Substitutions in a minibinder against a GIY-YIG nuclease family protein

The target is a GIY-YIG nuclease family protein from Lactobacillaceae, and the sequence shown may be one domain of it. The binder is a minibinder of 88 residues.

Target: MASNVKHFYMYVLRCGDGSFYGGYTTNLKHRIEQHQSGRGAKYTKSHQPVELIYNEEFNTKSEALKAEYAFKHQSRSAKEQYLKKHNVSLN

Starting binder: QPKELTDRDFEILATAREKGIPGVFVSESGMVLAIDPDGNVYTPRDAEEASEDSNVRLVGDRYEIRRSDDSDWVTYPASENSILDALR

Co-folded model of the target and the binder:
């Protein structure tokens, strides 16, 4: 049985200055490789090195975009709370 | 309370991103957002903080969006929902 299941990810990188970068992708491994090679986004290129610290898969594109939007538009403290709630070590 | 995007708003944004349609989106609550060619969603603050390399910028009270580094900037009216118009 051939699978054509789409994967919709929200993900979080920790950047070299300790900032968080939130993103969306349908191919997590490829997108992270782009970021780490400096070809992902201008922000991550200038804040190397970057590390994938969290990802979350959704059944639909809109749910993943909603999660990306929600993560990106909150305070640093709220981002840390969200990550800790999902068992991400921040130290 | 902060304005939020609705599930319907995100469904429209997902469709625009899938079709590669940039433009201005007005949410159900009246938030005015820019959508770049890659489908990234910009609030006014995001656009003000965007680098000069970005394909979205805020000039006065209007978004300007370009398809690539080599394309002309398109100025969008402050009150027009060009994303919805393009999806019809």
């Amino acid at each position: 049985m051939a699978s054509n299941v789409k994967h919709f990810y929200m993900y979080v990188l920790r950047c070299g200055d300790g900032s968080f970068y939130g993103g969306y992708t349908t191919n997590l491994k490829h997108r992270i490789e782009q970021h780490q090679s400096g070809r992902g986004a201008k922000y991550t290129k200038s804040h190397q090195p970057v590390e994938l610290i969290y990802n979350e898969e959704f059944n639909t594109k809109s749910e993943a975009l909603k999660a990306e939007y929600a993560f990106k538009h909150q305070s640093r403290s709220a981002k840390e709370q969200y990550l800790k709630k999902h068992n991400v070590s921040l130290n | 309370q902060p304005k939020e995007l609705t599930d319907r708003d995100f469904e429209i944004l997902a469709t625009a991103r899938e079709k590669g349609i940039p433009g201005v989106f007005v949410s159900e609550s009246g938030m005015v957002l820019a959508i770049d060619p890659d489908g990234n969603v910009y609030t006014p603050r995001d656009a003000e903080e965007a680098s000069e390399d970005s394909n979205v910028r805020l000039v006065g009270d209007r978004y300007e969006i370009r398809r690539s580094d080599d394309s002309d900037w398109v100025t969008y009216p402050a009150s027009e929902n060009s994303i919805l118009d393009a999806l019809r």

Every structure and outcome described here was computed by a structural model, not measured, so the effects are plausible predictions that still await a test at the bench.

The first mutant carried E52A, in a loop of the binder. By the model it was more likely to bind than the starting design, so it became the incumbent, the design against which the next mutant was judged. Neither the original glutamate nor the new alanine held a steady contact with the target. The substitution removed a negative charge and most of a side chain, but the contacts do not show why that helped.

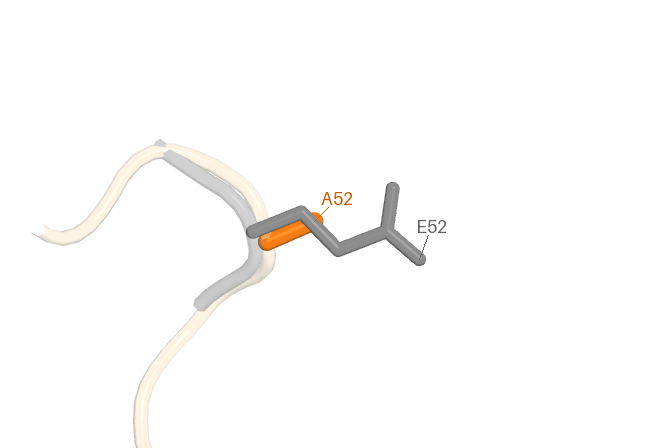
Close-up of E52A, with the old side chain gray, the new one orange and any target residues blue; the old binder is laid onto the new pose, and no target residue is close enough to be drawn. These views use one predicted model apiece and draw its polar contacts as dashes; a bond that most other predictions lack is treated as absent in the text.

The next substitution was N55Y, a little further along the same loop. Predicted binding was greatly reduced, and the E52A design remained the incumbent. N55 had made only light contact with the target's K42. With tyrosine there, the model no longer settled on a reliable placement of the binder, so no new contacts can be read. The larger aromatic ring may have been hard to fit at this spot.

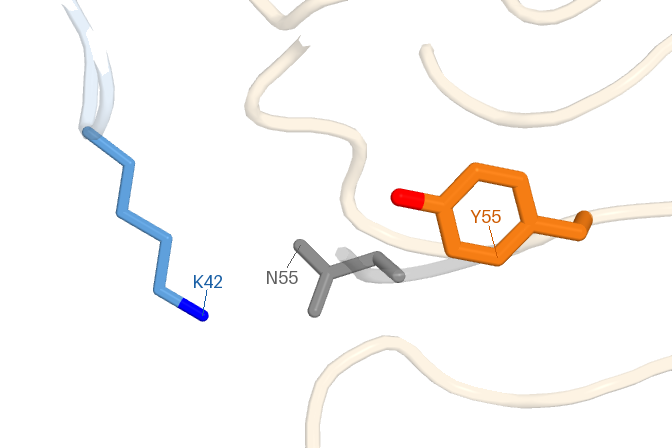
Close-up of N55Y, with the variant laid onto the earlier design's pose and target residue K42 drawn.

T15E placed a negative charge on the binder's first helix. Predicted binding was essentially unchanged, and the incumbent stayed. T15 had no steady contact with the target, and E15 found none either. A glutamate could in principle pair with a lysine, but no such pairing appeared in the predicted complex, which fits the flat result.

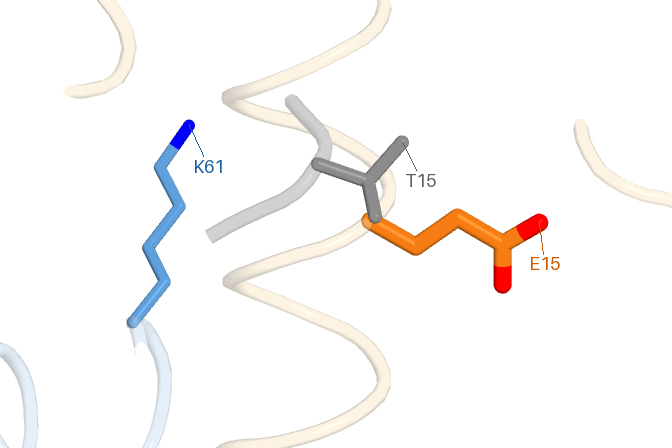
Close-up of T15E, with target residue K61 drawn.

E18S changed a residue further along that helix. The mutant was less likely to bind, by the model, and was not carried forward. In the incumbent, E18 formed a salt bridge with the target's K61; S18 made no steady contact. Some contacts appeared elsewhere: the binder's D38 packed against A41 and hydrogen-bonded to the backbone of K42, and N55 hydrogen-bonded to K42. These did not make up the difference. The likely reason is that serine has no charge to offer a lysine.

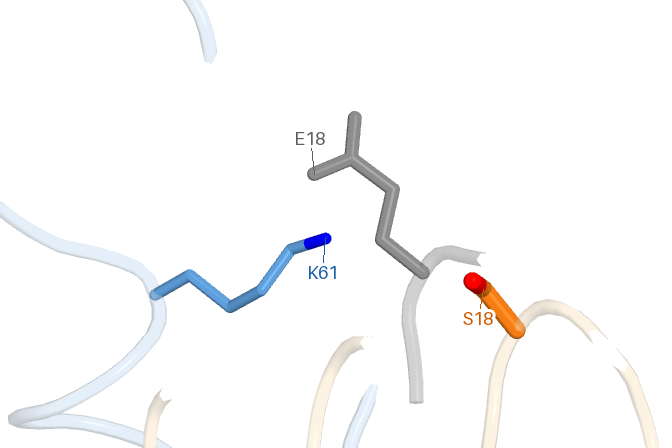
Close-up of E18S, with target residue K61 drawn.

F10T fell near the start of the first helix. It was expected to be a much weaker binder, and the incumbent was kept. F10 had packed against three residues on a target helix: L65, K66 and Y69. With threonine, the model gave no dependable placement of the binder. Threonine is much smaller and has no aromatic ring, so it probably could not replace the surface that phenylalanine had covered.

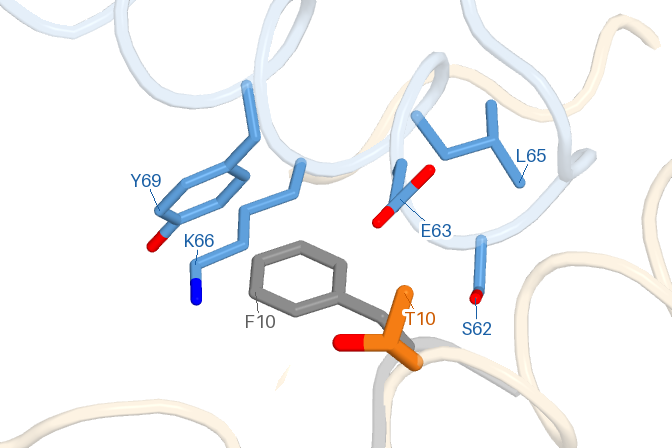
Close-up of F10T, with the variant laid onto the earlier design's pose and target residues S62, E63, L65, K66 and Y69 drawn.

K3R was made in the loop that leads into the first helix. Predicted binding was unchanged, and the incumbent stayed in place. K3 had no steady contact with the target, while R3 made only a glancing one with Y69. Both side chains are long and positively charged, so the exchange was a mild one, and the result is in keeping with that.

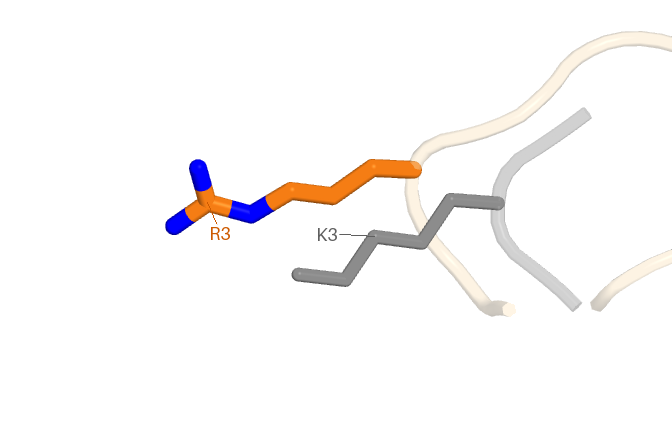
Close-up of K3R; no target residue is close enough to be drawn.

L5Y lay two residues further on, in the same loop. Predicted binding dropped sharply, and the substitution was not kept. L5 had packed on the target's Y69. With Y5 the model lost its confident placement of the binder, so the fate of that contact is unknown. Tyrosine is bulkier than leucine and carries a polar hydroxyl group, and one or both may have suited the position poorly.

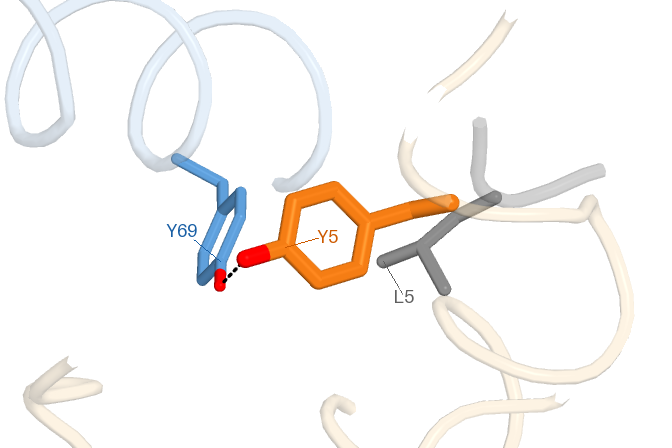
Close-up of L5Y, with target residue Y69 drawn.

N55L returned to the loop position already tried with tyrosine. It too was expected to be a far weaker binder, and the incumbent was unchanged. The light contact between N55 and the target's K42 was again replaced by an unreliable pose. Leucine is close to asparagine in size, so bulk alone does not account for both failures. What leucine and tyrosine share is a more hydrophobic side chain, which may be unwelcome here.

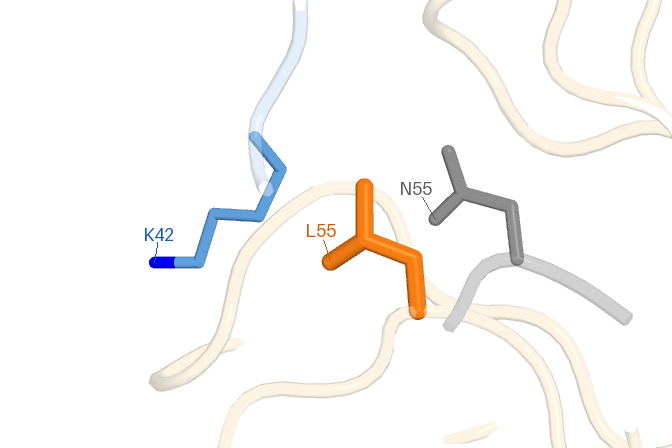
Close-up of N55L, with target residue K42 drawn.

S29D put a negative charge in a loop after the first helix. The model rated the mutant about level with the incumbent, which was retained. Neither S29 nor D29 had a steady contact with the target. The binder's D38 gained packing against A41, but this brought no predicted benefit. A position so detached from the target would be expected to matter little.

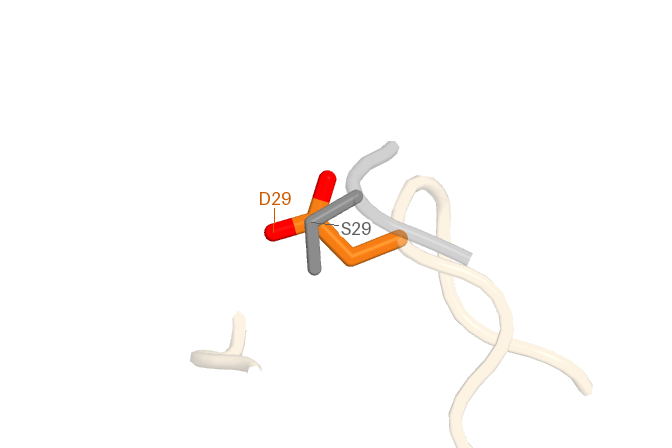
Close-up of S29D; no target residue is close enough to be drawn.

F10W tested a second aromatic side chain at position 10. The mutant was less likely to bind, by the model, though the loss was smaller than with threonine, and the incumbent stayed. W10 still packed on the target's L65, K66 and Y69, but the binder's L5 no longer packed on Y69. Tryptophan is larger than phenylalanine, and the extra bulk may have disturbed the neighboring contact.

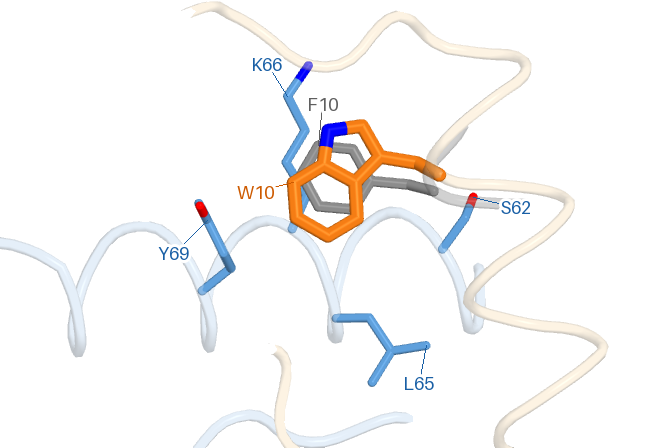
Close-up of F10W, with target residues S62, L65, K66 and Y69 drawn.

D69E lengthened an acidic side chain in a loop late in the binder. Predicted binding held steady, and the incumbent was not replaced. D69 had formed a salt bridge with the target's K42, whereas E69 only grazed that lysine. The negative charge was preserved, which may be why the weaker contact carried no visible cost.

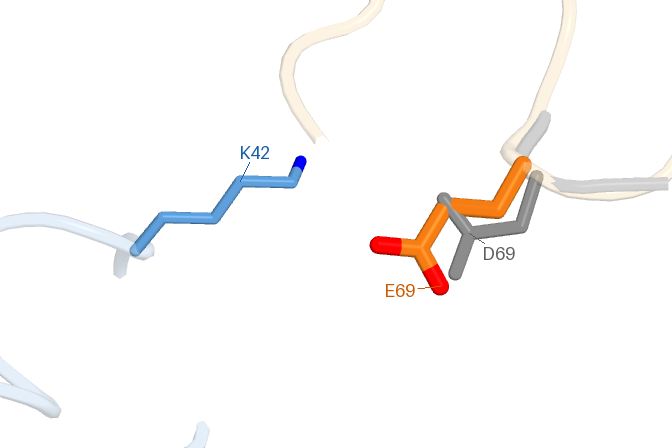
Close-up of D69E, with the old binder laid onto the new pose and target residue K42 drawn.

N40D changed a residue on the binder's third strand. Predicted binding was improved, and this mutant, carrying E52A and N40D, became the new incumbent. N40 had hydrogen-bonded to the target's K72. D40 formed a salt bridge with K72 and also packed on and hydrogen-bonded to Y21, although it sat close to the like charge of E68. Elsewhere, D38 gained packing on A41 and a hydrogen bond to the backbone of K42, while R17 lost its packing on L65. A plausible reason for the gain is that a negative charge suits a neighboring lysine better than a neutral amide does.

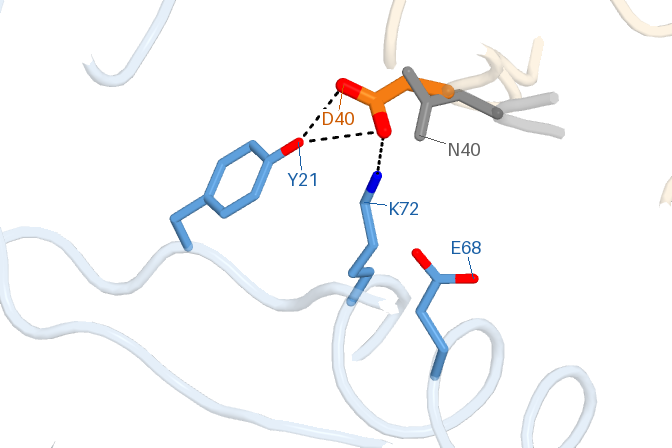
Close-up of N40D, with target residues Y21, E68 and K72 drawn.

R45E reversed a charge on the binder's second helix. The mutant was expected to bind far more weakly, and the N40D design remained the incumbent. R45 had no steady contact with the target, and with E45 the model could not place the binder confidently. The contacts therefore do not explain the result. All that can be said is that swapping positive for negative here was poorly tolerated.

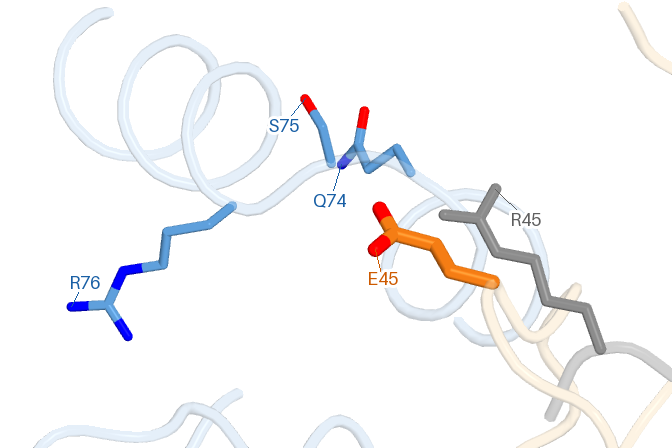
Close-up of R45E, with the variant laid onto the earlier design's pose and target residues Q74, S75 and R76 drawn.

T43N was made in the loop just before that helix. Predicted binding was much reduced, and the incumbent stood. T43 had lightly touched the target's Y69 and H73; N43 had no steady contact. Other contacts went too: V41's packing on Y69, D46's hydrogen bond to H73, and a hydrogen bond from the backbone of D53 to K42. Asparagine is more polar than threonine and lacks its methyl group, which may suit this spot less well.

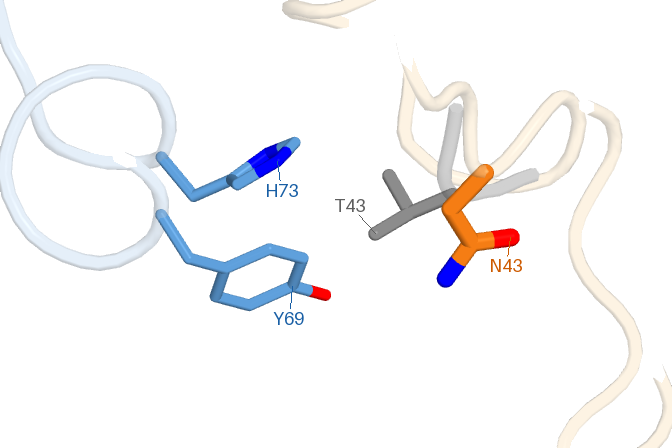
Close-up of T43N, with target residues Y69 and H73 drawn.

F10Q put a polar, uncharged side chain at position 10. By the model it was far less likely to bind, and the incumbent was kept. The packing of F10 on the target's L65, K66 and Y69 gave way to a pose the model could not settle. Like threonine, glutamine has no aromatic ring, and that shared lack probably counted against both.

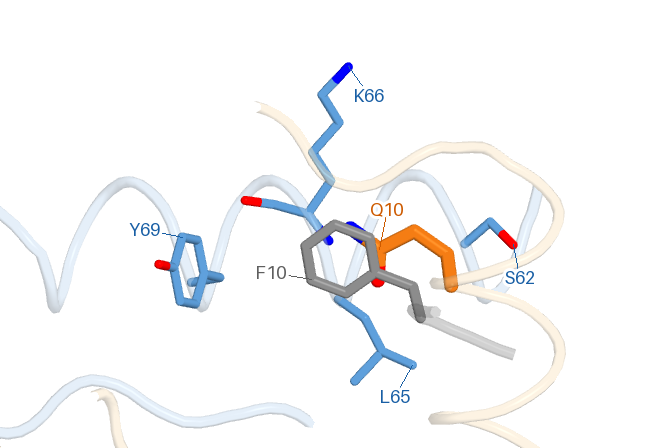
Close-up of F10Q, with target residues S62, L65, K66 and Y69 drawn.

R17M replaced a charged side chain on the first helix with a hydrophobic one. Predicted binding was greatly improved, and the mutant became the incumbent. R17 had formed a salt bridge with the target's E68; M17 instead packed on Y24 and L65. Nearby, F10 gained packing on S62, E11 on K61 and A14 on Y24. The costs were D40's salt bridge with K72 and V41's packing on Y69, though D40 also moved clear of E68. Methionine's hydrophobic side chain probably suits Y24 and L65 better than a charged arginine does.

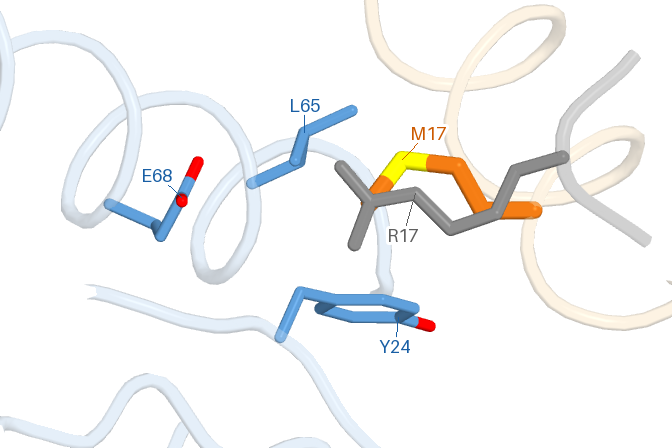
Close-up of R17M, with target residues Y24, L65 and E68 drawn.

M17Q then tried a polar side chain at the same position. The mutant was expected to be a much weaker binder, and the R17M design remained the incumbent. Q17 still packed on the target's Y24 but no longer on L65, and two contacts with K61 disappeared: packing by E11 and a hydrogen bond from T15. Glutamine is similar in length to methionine but polar, so the loss of hydrophobic character is the likeliest cause.

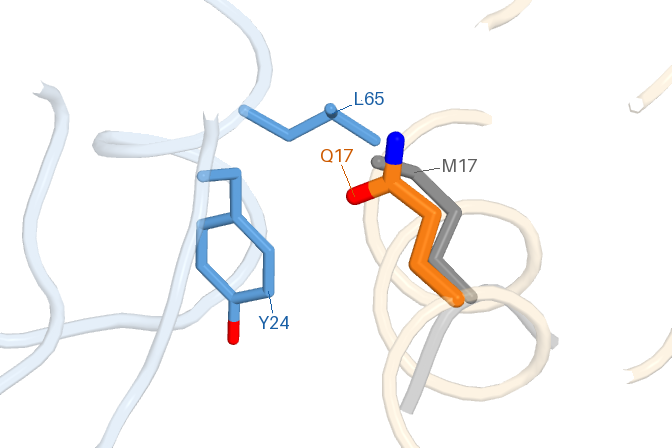
Close-up of M17Q, with target residues Y24 and L65 drawn.

The best design overall was therefore the one carrying E52A, N40D and R17M, which the model expected to be a far stronger binder than the starting design.

Final binder: QPKELTDRDFEILATAMEKGIPGVFVSESGMVLAIDPDGDVYTPRDAEEASADSNVRLVGDRYEIRRSDDSDWVTYPASENSILDALR

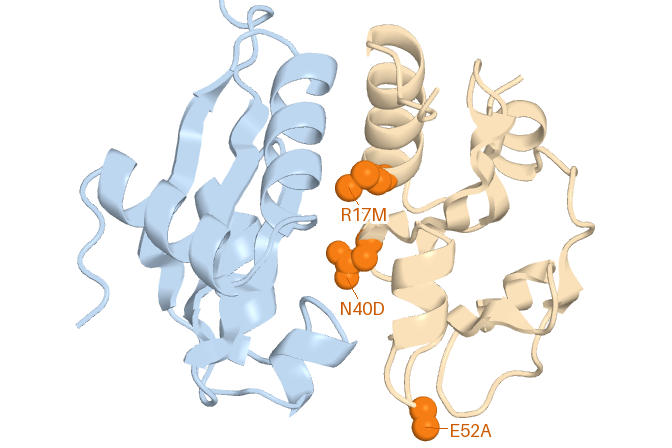
The whole final complex, with the target pale blue, the binder pale orange and the side chains that differ from the start shown as orange spheres.

Taken together, the predictions favor a binder whose first helix lays a hydrophobic face on the target's Y24, L65 and Y69. Position 10 wants phenylalanine: threonine and glutamine were heavily penalized, and tryptophan kept the packing but still ranked lower. Position 17 wants a hydrophobic side chain such as methionine, since both arginine and glutamine did worse. Leucine at position 5 is the better choice over tyrosine for meeting Y69.

Around this face, the target's lysines favor acidic partners. E18 paired with K61, and losing it was costly. At position 69, which faces K42, aspartate and glutamate served about equally well. Aspartate at position 40 was better than asparagine, but its salt bridge with K72 was absent from the final design, where it contacted Y21 instead, so its benefit cannot be pinned on that one pairing.

The predictions also advise against hydrophobic replacements at N55, asparagine in place of T43, and a negative charge in place of R45, although the last of these has no explanation in the contacts. The gain from E52A is equally unexplained, and is better treated as an observation than as a rule. Positions 3, 15 and 29 tolerated the single changes tried there, which makes them poor places to look for large gains.